# Nanobody design against an Embleya STAS domain-containing protein

The target was a STAS domain-containing protein from an unclassified Embleya, possibly a single domain of the full protein.

Target sequence: MYSCPSFTVTTVLAASSAVITVSGEIDVDAVPELEFALDRCLDQRSGVIRLDLGAVRFCDCAGLSALLRARLRAYGLGSTLLLHDVPPAVARLLTLTETDELFERRVAAA

Starting nanobody, numbered sequentially along the chain: DVQLQASGGGSVQAGGSLRLSCVASQNLSIFNIVGWYRQVPGSQRERVALIIVDFILLAGSVEGRFTISRDNAKNSIYLQMNNLKPEDSAVYYCRAANSDDYWGQGTQVTVSS

Computed backbone of the complex, before any changes:
Amino acid sequence: MYSCPSFTVTTVLAASSAVITVSGEIDVDAVPELEFALDRCLDQRSGVIRLDLGAVRFCDCAGLSALLRARLRAYGLGSTLLLHDVPPAVARLLTLTETDELFERRVAAA
Amino acid sequence: DVQLQASGGGSVQAGGSLRLSCVASQNLSIFNIVGWYRQVPGSQRERVALIIVDFILLAGSVEGRFTISRDNAKNSIYLQMNNLKPEDSAVYYCRAANSDDYWGQGTQVTVSS
Repeated sequence: MYSCPSFTVTTVLAASSAVITVSGEIDVDAVPELEFALDRCLDQRSGVIRLDLGAVRFCDCAGLSALLRARLRAYGLGSTLLLHDVPPAVARLLTLTETDELFERRVAAA
Repeated sequence: DVQLQASGGGSVQAGGSLRLSCVASQNLSIFNIVGWYRQVPGSQRERVALIIVDFILLAGSVEGRFTISRDNAKNSIYLQMNNLKPEDSAVYYCRAANSDDYWGQGTQVTVSS
């Protein structure tokens, strides 16, 4: 029996960088897997971690809290956490909490 | 419909301490975002401290001096302010948010040299 997962995360590691691609819903149930992926990149001292959010349909405050924790840890290690292709679901939380400037972001263009 | 009542402000000399309290009229535990903002006349309201679920975010200017907490059993949000400076003088507003956004009416903090 096959089911469509409500959340997926994939990680591509390079020598000094990483790309984490996330899809679906970032809620309390997704946080452990998301944090595992982020922590893995930080443990391997990725200097730049790009978090691709373009396929995210929903994010709640538990999701935002996980992103903020990851950003705090990255800052302490001298790593950069980039939010790429930020969808409305995430952007509204960044605006609501006035935390948008805490993250470096890239516009969704090629 | 939720009302937030902020209290605990006052006048204090530089180096002193104050503890702000904010009591919610209903169950505080439903709010994933709680916090404190401050505003000096003529300026925009600025974020001082937030609790976002379990993450605490402090403004850089107050880190090490201010502590935010919440007590859901008492429907209360607290801001412990230590080592106060004249630049901390402002009206402090508490906030509680989920899909809706609620603000207290403010409590004045005045820190003199």

All structures and effects described here were computed with a structural model, so they are plausible predictions that no experiment has checked.

## Around the target's Leu96, Thr97 and Leu102

Step 1 introduced R95N in CDR3, a swap expected to reduce affinity sharply. The binder's Arg95 had lain against the target's Leu96 and hydrogen-bonded to its backbone. With asparagine there, the model could not place the nanobody reliably. Arginine offers a long aliphatic stem with hydrogen-bond donors at the tip, and asparagine was probably too short to do either job. The starting design remained the parent sequence.

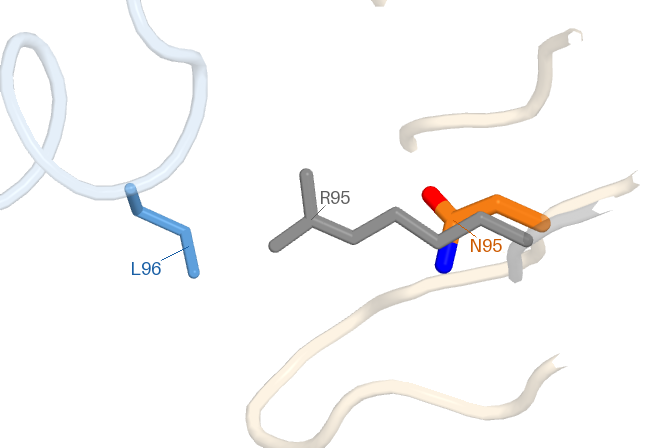
R95N beside the target's Leu96, with the old side chain in gray, the new one in orange and target residues in blue. The close-ups each come from a single predicted structure, whose polar contacts are dashed; the text goes by what most predictions agree on, which may be fewer bonds.

Step 2 combined F55L/R95P/D101E, and the modelled interface deteriorated. In CDR2, the binder's Phe55 had covered the target's Ser65, Leu68, Arg69 and Leu72, whereas leucine reached only the two leucines. Pro95 had no lasting contact with the target's Leu96, although the binder's Glu101 now rested on that residue, which Asp101 had only grazed.

The binder's framework also gained contacts, through Tyr37 with the target's Thr97 and Glu98, and through an Arg45 salt bridge to that same glutamate. Meanwhile the binder's Ile33, Ile52 and Asp54 let go of the target's Leu96, Thr97 and Ser65, respectively. The pose may have shifted, but this step could not assign the loss to any one swap, and none was kept.

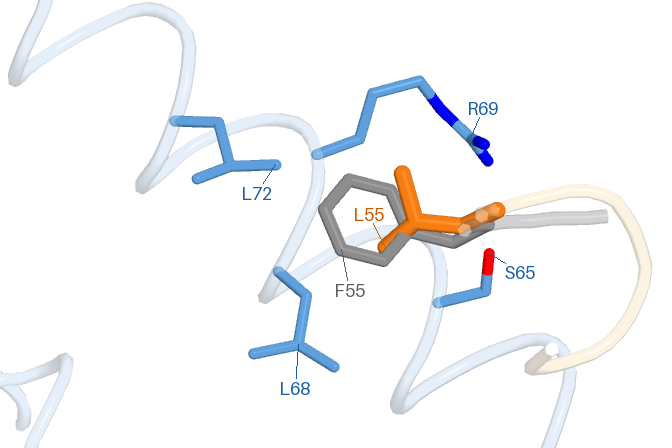
F55L with the target's Ser65, Leu68, Arg69 and Leu72.

In step 3, the CDR1 swap I33H was strongly disfavored by the calculation. The binder's Ile33 had bridged two target helices, touching Cys61 on one and Leu96 and Thr97 on the other. The histidine variant yielded no dependable binding pose. A flat, polar ring was presumably a poor replacement for a branched hydrocarbon in this largely nonpolar spot, and Ile33 was retained.

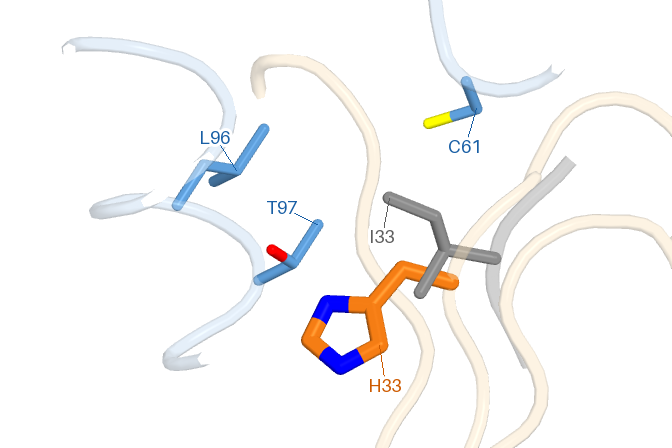
I33H among the target's Cys61, Leu96 and Thr97.

Step 4 placed L57W in CDR2 and was predicted to be highly damaging. The binder's Leu57 had made a simple hydrophobic contact with the target's Leu102, but with tryptophan the model found no convincing arrangement of the complex. Since both side chains are hydrophobic, the bulk of the indole ring was the likelier problem. The swap was discarded.

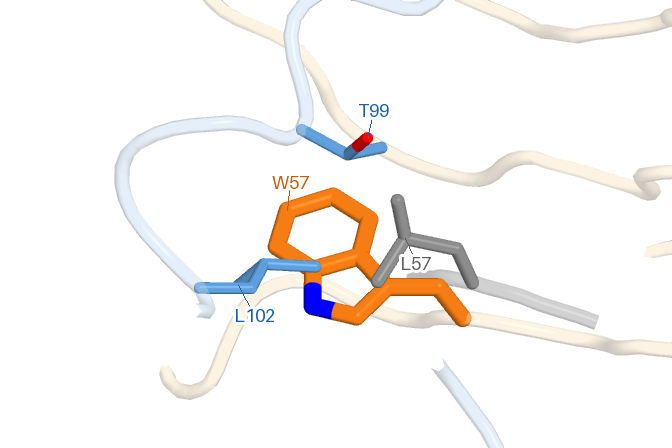
L57W near the target's Thr99 and Leu102.

## The CDR loops along the target's Cys61–Leu72 helix and Arg92

Step 5 made N32G in CDR1, which was predicted to boost binding. The binder's Asn32 had pressed against the target's Cys61, while glycine only brushed it. Elsewhere, the binder's Ile52 gained packing on the target's Ser65, and its Ile33 lost contact with the target's Leu96. These small exchanges did not clearly explain the gain. Glycine may have eased the loop's backbone or spared a polar amide from partial burial. The N32G design became the parent sequence.

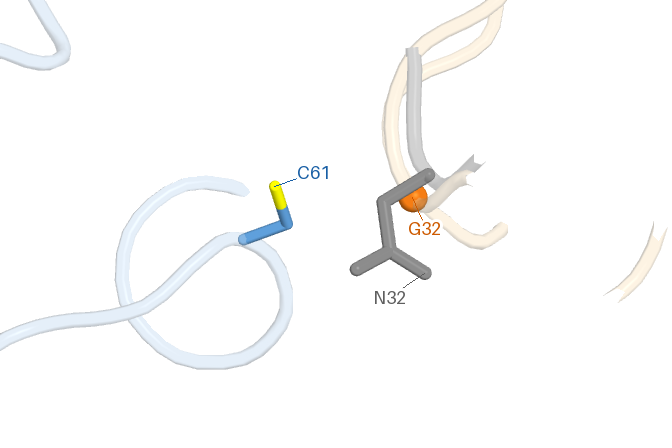
N32G next to the target's Cys61.

In step 6, the CDR3 swap N98E was predicted to be tolerated, with no clear change either way. The binder's Asn98 had made no consistent contact, and the longer glutamate came only fleetingly near the target's Asp60, Cys61 and Arg92. It formed no salt bridge, and any attraction to the arginine may have been offset by the nearby aspartate. The parent sequence was unchanged.

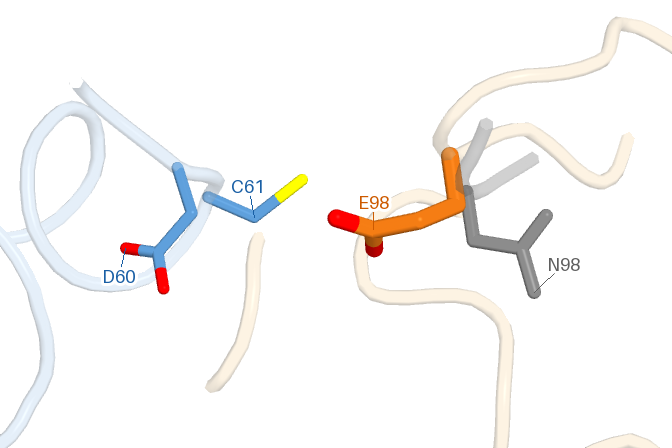
N98E with the target's Asp60 and Cys61.

Step 7 brought in I30K/V34L/N98E together, a combination expected to enhance affinity. Neither CDR1 position, 30 or 34, held a steady contact with the target before or after. The binder's Glu98 now hydrogen-bonded through its own backbone to the target's Arg92, and the binder's Ile33 returned to the target's Leu96. Because N98E alone had been neutral, one or both CDR1 swaps probably contributed, perhaps by adjusting how the loops sat, though their roles were not separated. All three were carried forward.

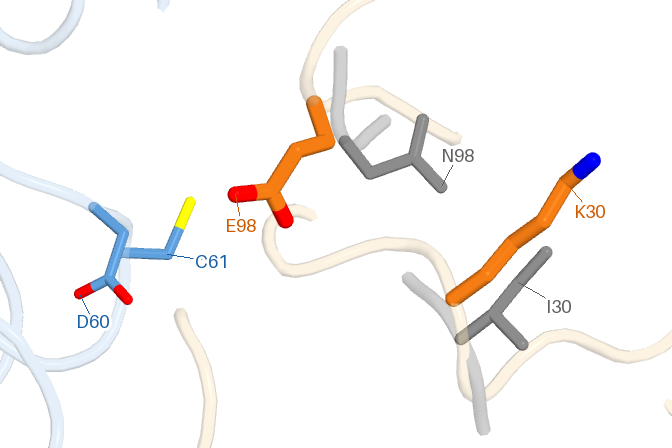
N98E and I30K, shown with the target's Asp60 and Cys61.

Step 8 tested F55I in CDR2, and the modelled interface deteriorated severely. In this parent sequence, the binder's Phe55 lay across the target's Leu68, Arg69 and Leu72. Isoleucine touched the target's Ser65, Leu68 and Arg69 but fell short of Leu72. The binder's Ile52 also lost both its packing on the target's Ser65 and its backbone hydrogen bond to that residue. Branching close to the backbone may have disturbed the way CDR2 met the helix, so hydrophobicity alone was apparently not enough. Phe55 stayed.

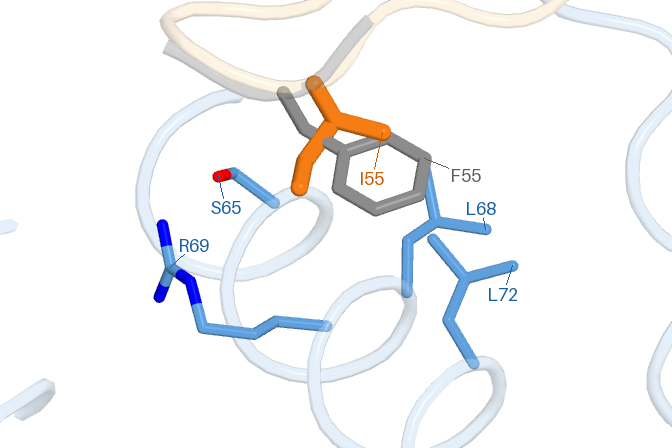
F55I against the target's Ser65, Leu68, Arg69 and Leu72.

With step 9 came S99P in CDR3, a swap favored by the calculation. The binder's Ser99 had made a backbone hydrogen bond to the target's Arg92, and proline had no stable target contact at all. The neighboring binder residue, Glu98, however, now formed a salt bridge with that arginine and settled against the target's Leu96. The binder's Leu57 also regained its contact with the target's Leu102. Proline restricts the backbone, and it plausibly held CDR3 in a shape that aimed the glutamate at its partner. S99P joined the parent sequence.

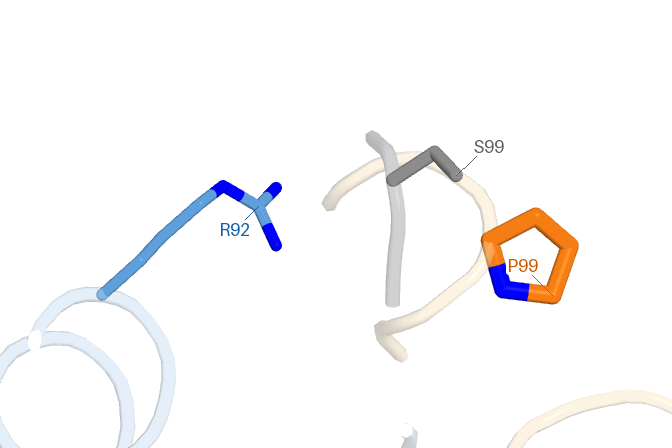
S99P near the target's Arg92.

## CDR2 and the target's helical face

Step 10 changed CDR2 with I52Y/F55L/L57N, which was predicted to diminish binding greatly. The binder's Ile52 had nestled among the target's Leu64, Ser65 and Thr97, with a backbone hydrogen bond to Ser65. The binder's Phe55 had spanned the target's Ser65, Leu68, Arg69 and Leu72, and its Leu57 had met the target's Leu102. The variant could not be positioned with any confidence. Tyrosine may have crowded position 52, and asparagine removed nonpolar surface at 57, but the individual effects could not be told apart. The set was dropped.

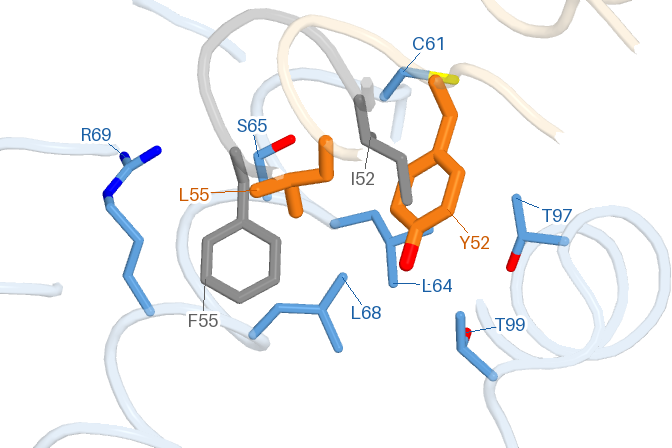
I52Y and F55L with the target's Cys61, Leu64, Ser65, Leu68, Arg69, Thr97 and Thr99.

The swap in step 11, F55Q, was expected to reduce affinity. Glutamine kept the binder's contacts with the target's Ser65 and Arg69 but gave up those with Leu68 and Leu72. It thus held the polar part of the patch and abandoned the hydrophobic part, suggesting that covering the leucines was an important job of the phenyl ring. The parent sequence kept Phe55.

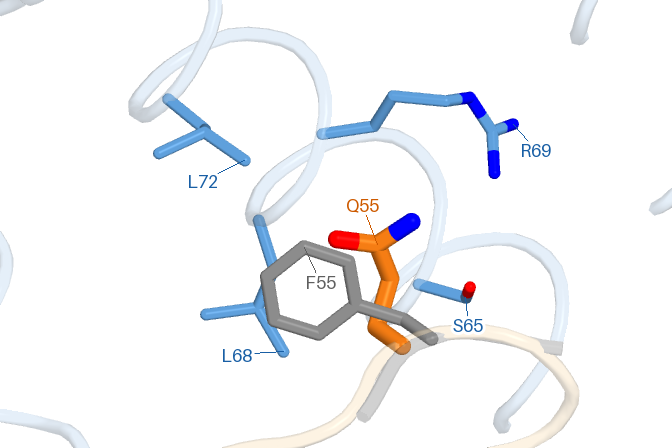
F55Q beside the target's Ser65, Leu68, Arg69 and Leu72.

Step 12, L50D, was predicted to be damaging. The binder's Leu50 had leaned on the target's Thr97, whereas aspartate made no persistent contact. The binder's framework residue Arg47 also lost its hydrogen bond to the backbone of the target's Glu98, and the binder's Ile52 no longer packed against the target's Ser65. A short, charged side chain would cover the threonine's methyl group poorly and be costly to shield from water, which may account for the loss. The swap was not adopted.

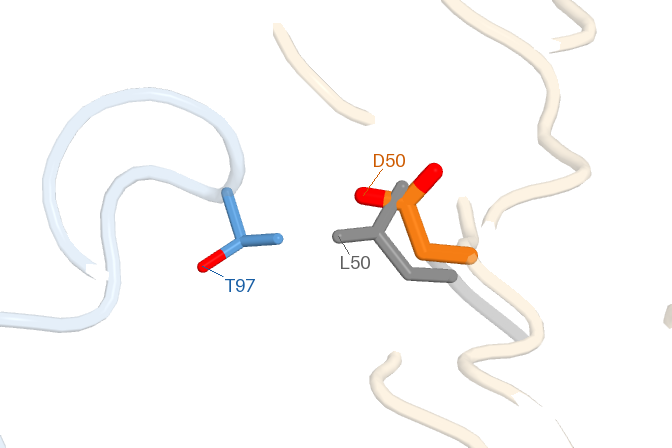
L50D next to the target's Thr97.

In step 13, I52N was heavily disfavored by the calculation. Asparagine still hydrogen-bonded to the target's Ser65, but the isoleucine's packing against Leu64, Ser65 and Thr97 disappeared. The effect spread along the loop: the binder's Val53 left the target's Cys61, and its Asp54 lost a hydrogen bond to the target's Ser65 and a salt bridge to Arg69. New contacts from the binder's Tyr37 and Arg47, to the target's Glu98 and Thr99 respectively, did not compensate. Ile52 appeared to be a hydrophobic anchor that positioned its CDR2 neighbors, and it was retained.

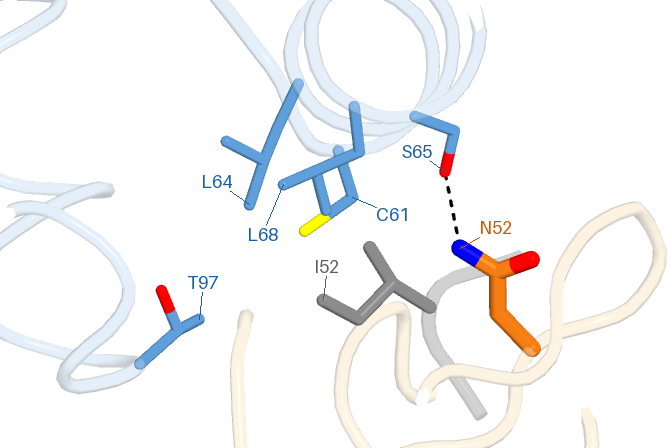
I52N among the target's Cys61, Leu64, Ser65, Leu68 and Thr97.

Step 14 tried L57I, which left predicted binding essentially unchanged. The binder's isoleucine gave up the leucine's contact with the target's Leu102 and only skimmed Leu68 and Thr99, while the binder's Ile52 lost its packing on the target's Ser65. Those particular contacts therefore seemed dispensable, at least while position 57 remained aliphatic and of similar size. With nothing gained, Leu57 stayed in the parent sequence.

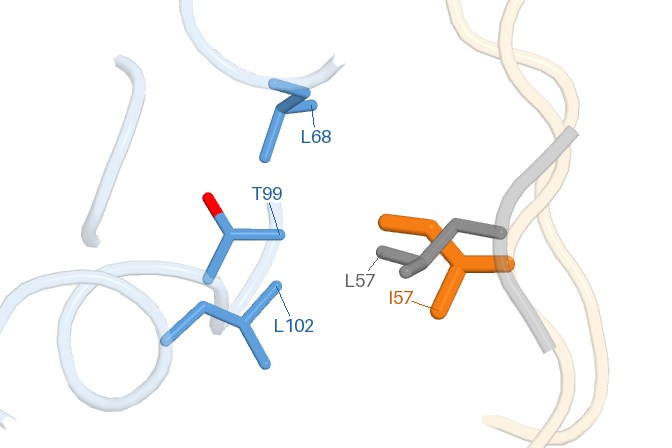
L57I with the target's Leu68, Thr99 and Leu102.

At the same position, step 15 introduced L57K, and the modelled interface deteriorated. Lysine made only glancing contact with the target's Leu102. The binder's Asp54 gained packing on the target's Arg69, but its Ile52 lost packing on the target's Ser65 and its Arg95 lost the hydrogen bond to the backbone of the target's Leu96. Isoleucine had left Leu102 without penalty, so the likelier causes here were a charge in nonpolar surroundings or the lost Arg95 bond. The swap was set aside.

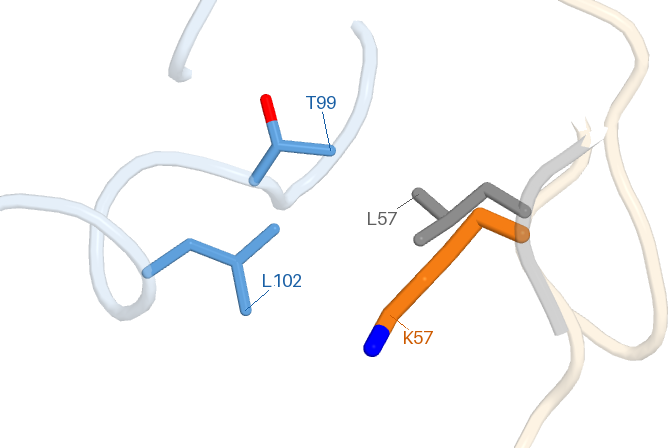
L57K near the target's Thr99 and Leu102.

Step 16 applied F55L on its own, and it was predicted to be tolerated, performing about as well as the parent sequence. This time leucine matched the phenylalanine's reach over the target's Ser65, Leu68, Arg69 and Leu72. The binder's Tyr37, Arg47 and Leu57 picked up the target's Glu98, Thr99 and Leu72, respectively, while the binder's Arg47 and Ile52 lost their contacts with the target's Thr97.

An aromatic ring was evidently not required. Leucine branches farther from the backbone than isoleucine, which may explain why it fitted better. The result also pointed to the accompanying swaps as the main trouble in step 10, and perhaps in step 2, although that step had a different parent sequence. Phe55 was kept.

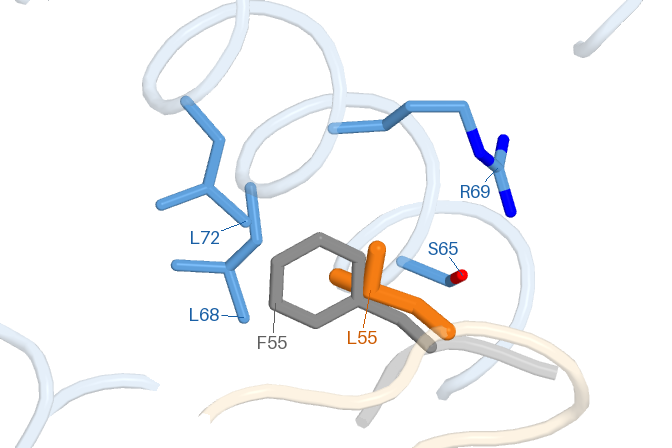
F55L against the target's Ser65, Leu68, Arg69 and Leu72.

In step 17, F55H was predicted to diminish binding. Histidine still lay on the target's Leu68, Arg69 and Leu72, losing only the contact with Ser65. So small a change in contacts hardly explained the outcome. More likely the polar imidazole was a poorer cover for the leucines, in keeping with the glutamine result. The swap was not carried forward.

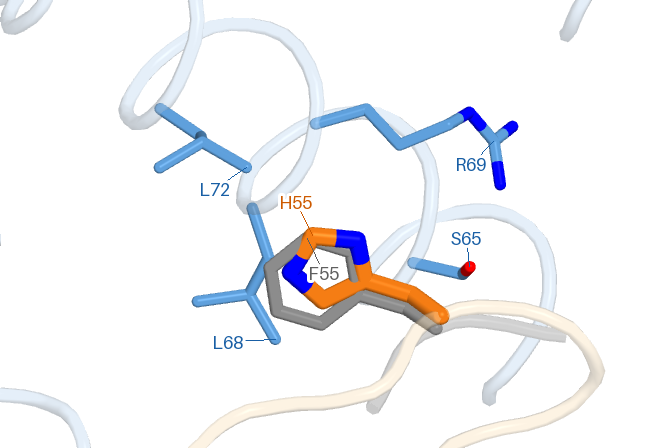
F55H with the target's Ser65, Leu68, Arg69 and Leu72.

## CDR3 at the target's Arg92

Step 18 made E98W, which was disfavored by the calculation. The binder's Glu98 had packed against the target's Cys61, Leu93 and Leu96 while forming a salt bridge with Arg92. Tryptophan preserved that packing and added the target's Asp60, but could not form the salt bridge. The extra surface apparently did not make up for the missing charge pair, and Glu98 remained.

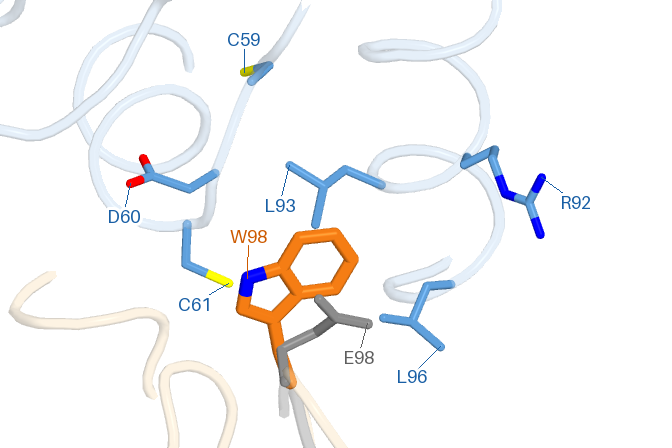
E98W among the target's Cys59, Asp60, Cys61, Arg92, Leu93 and Leu96.

## What the target wants from a binder

The best design was the one from step 9, carrying I30K/N32G/V34L/N98E/S99P. Its interface was modelled with confidence, and it was expected to enhance affinity greatly relative to the starting nanobody.

Its sequence: DVQLQASGGGSVQAGGSLRLSCVASQNLSKFGILGWYRQVPGSQRERVALIIVDFILLAGSVEGRFTISRDNAKNSIYLQMNNLKPEDSAVYYCRAAEPDDYWGQGTQVTVSS

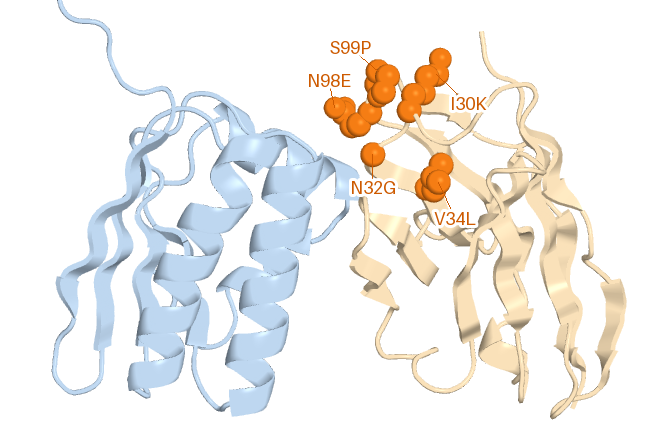
The whole final complex, with the target in pale blue, the binder in pale orange and the side chains that differ from the start as orange spheres.

The predictions favored a binder that covered the target's mostly helical surface with medium-sized hydrophobic side chains. The binder's Ile33 and Ile52 each bridged from the target's Cys61–Leu72 helix to the Leu96–Thr97 region, supported by the binder's Leu50 on Thr97 and Val53 on Cys61. Binder position 55 did best with phenylalanine or leucine over the target's Leu68 and Leu72, and position 57 with leucine or isoleucine.

Charged binder residues were favored where they had specific partners. Arg95 met the target's Leu96 and its backbone, and Glu98 paired with the target's Arg92 once Pro99 was beside it. The binder's Asp54, paired with the target's Arg69, and its Arg47, bonded to the backbone of the target's Thr97 and Glu98, completed the interface, though neither was varied. The gains came from CDR1 and CDR3 swaps that mostly made little direct contact and may have acted through loop shape: Gly32, Pro99, and the Lys30/Leu34/Glu98 combination.

The calculation disfavored the polar or charged replacements tried at binder positions 33, 50, 52, 55 and 57, as well as isoleucine at 55 and tryptophan at 57. It also argued against shortening the binder's Arg95 or trading its Glu98 salt bridge for a larger aromatic surface.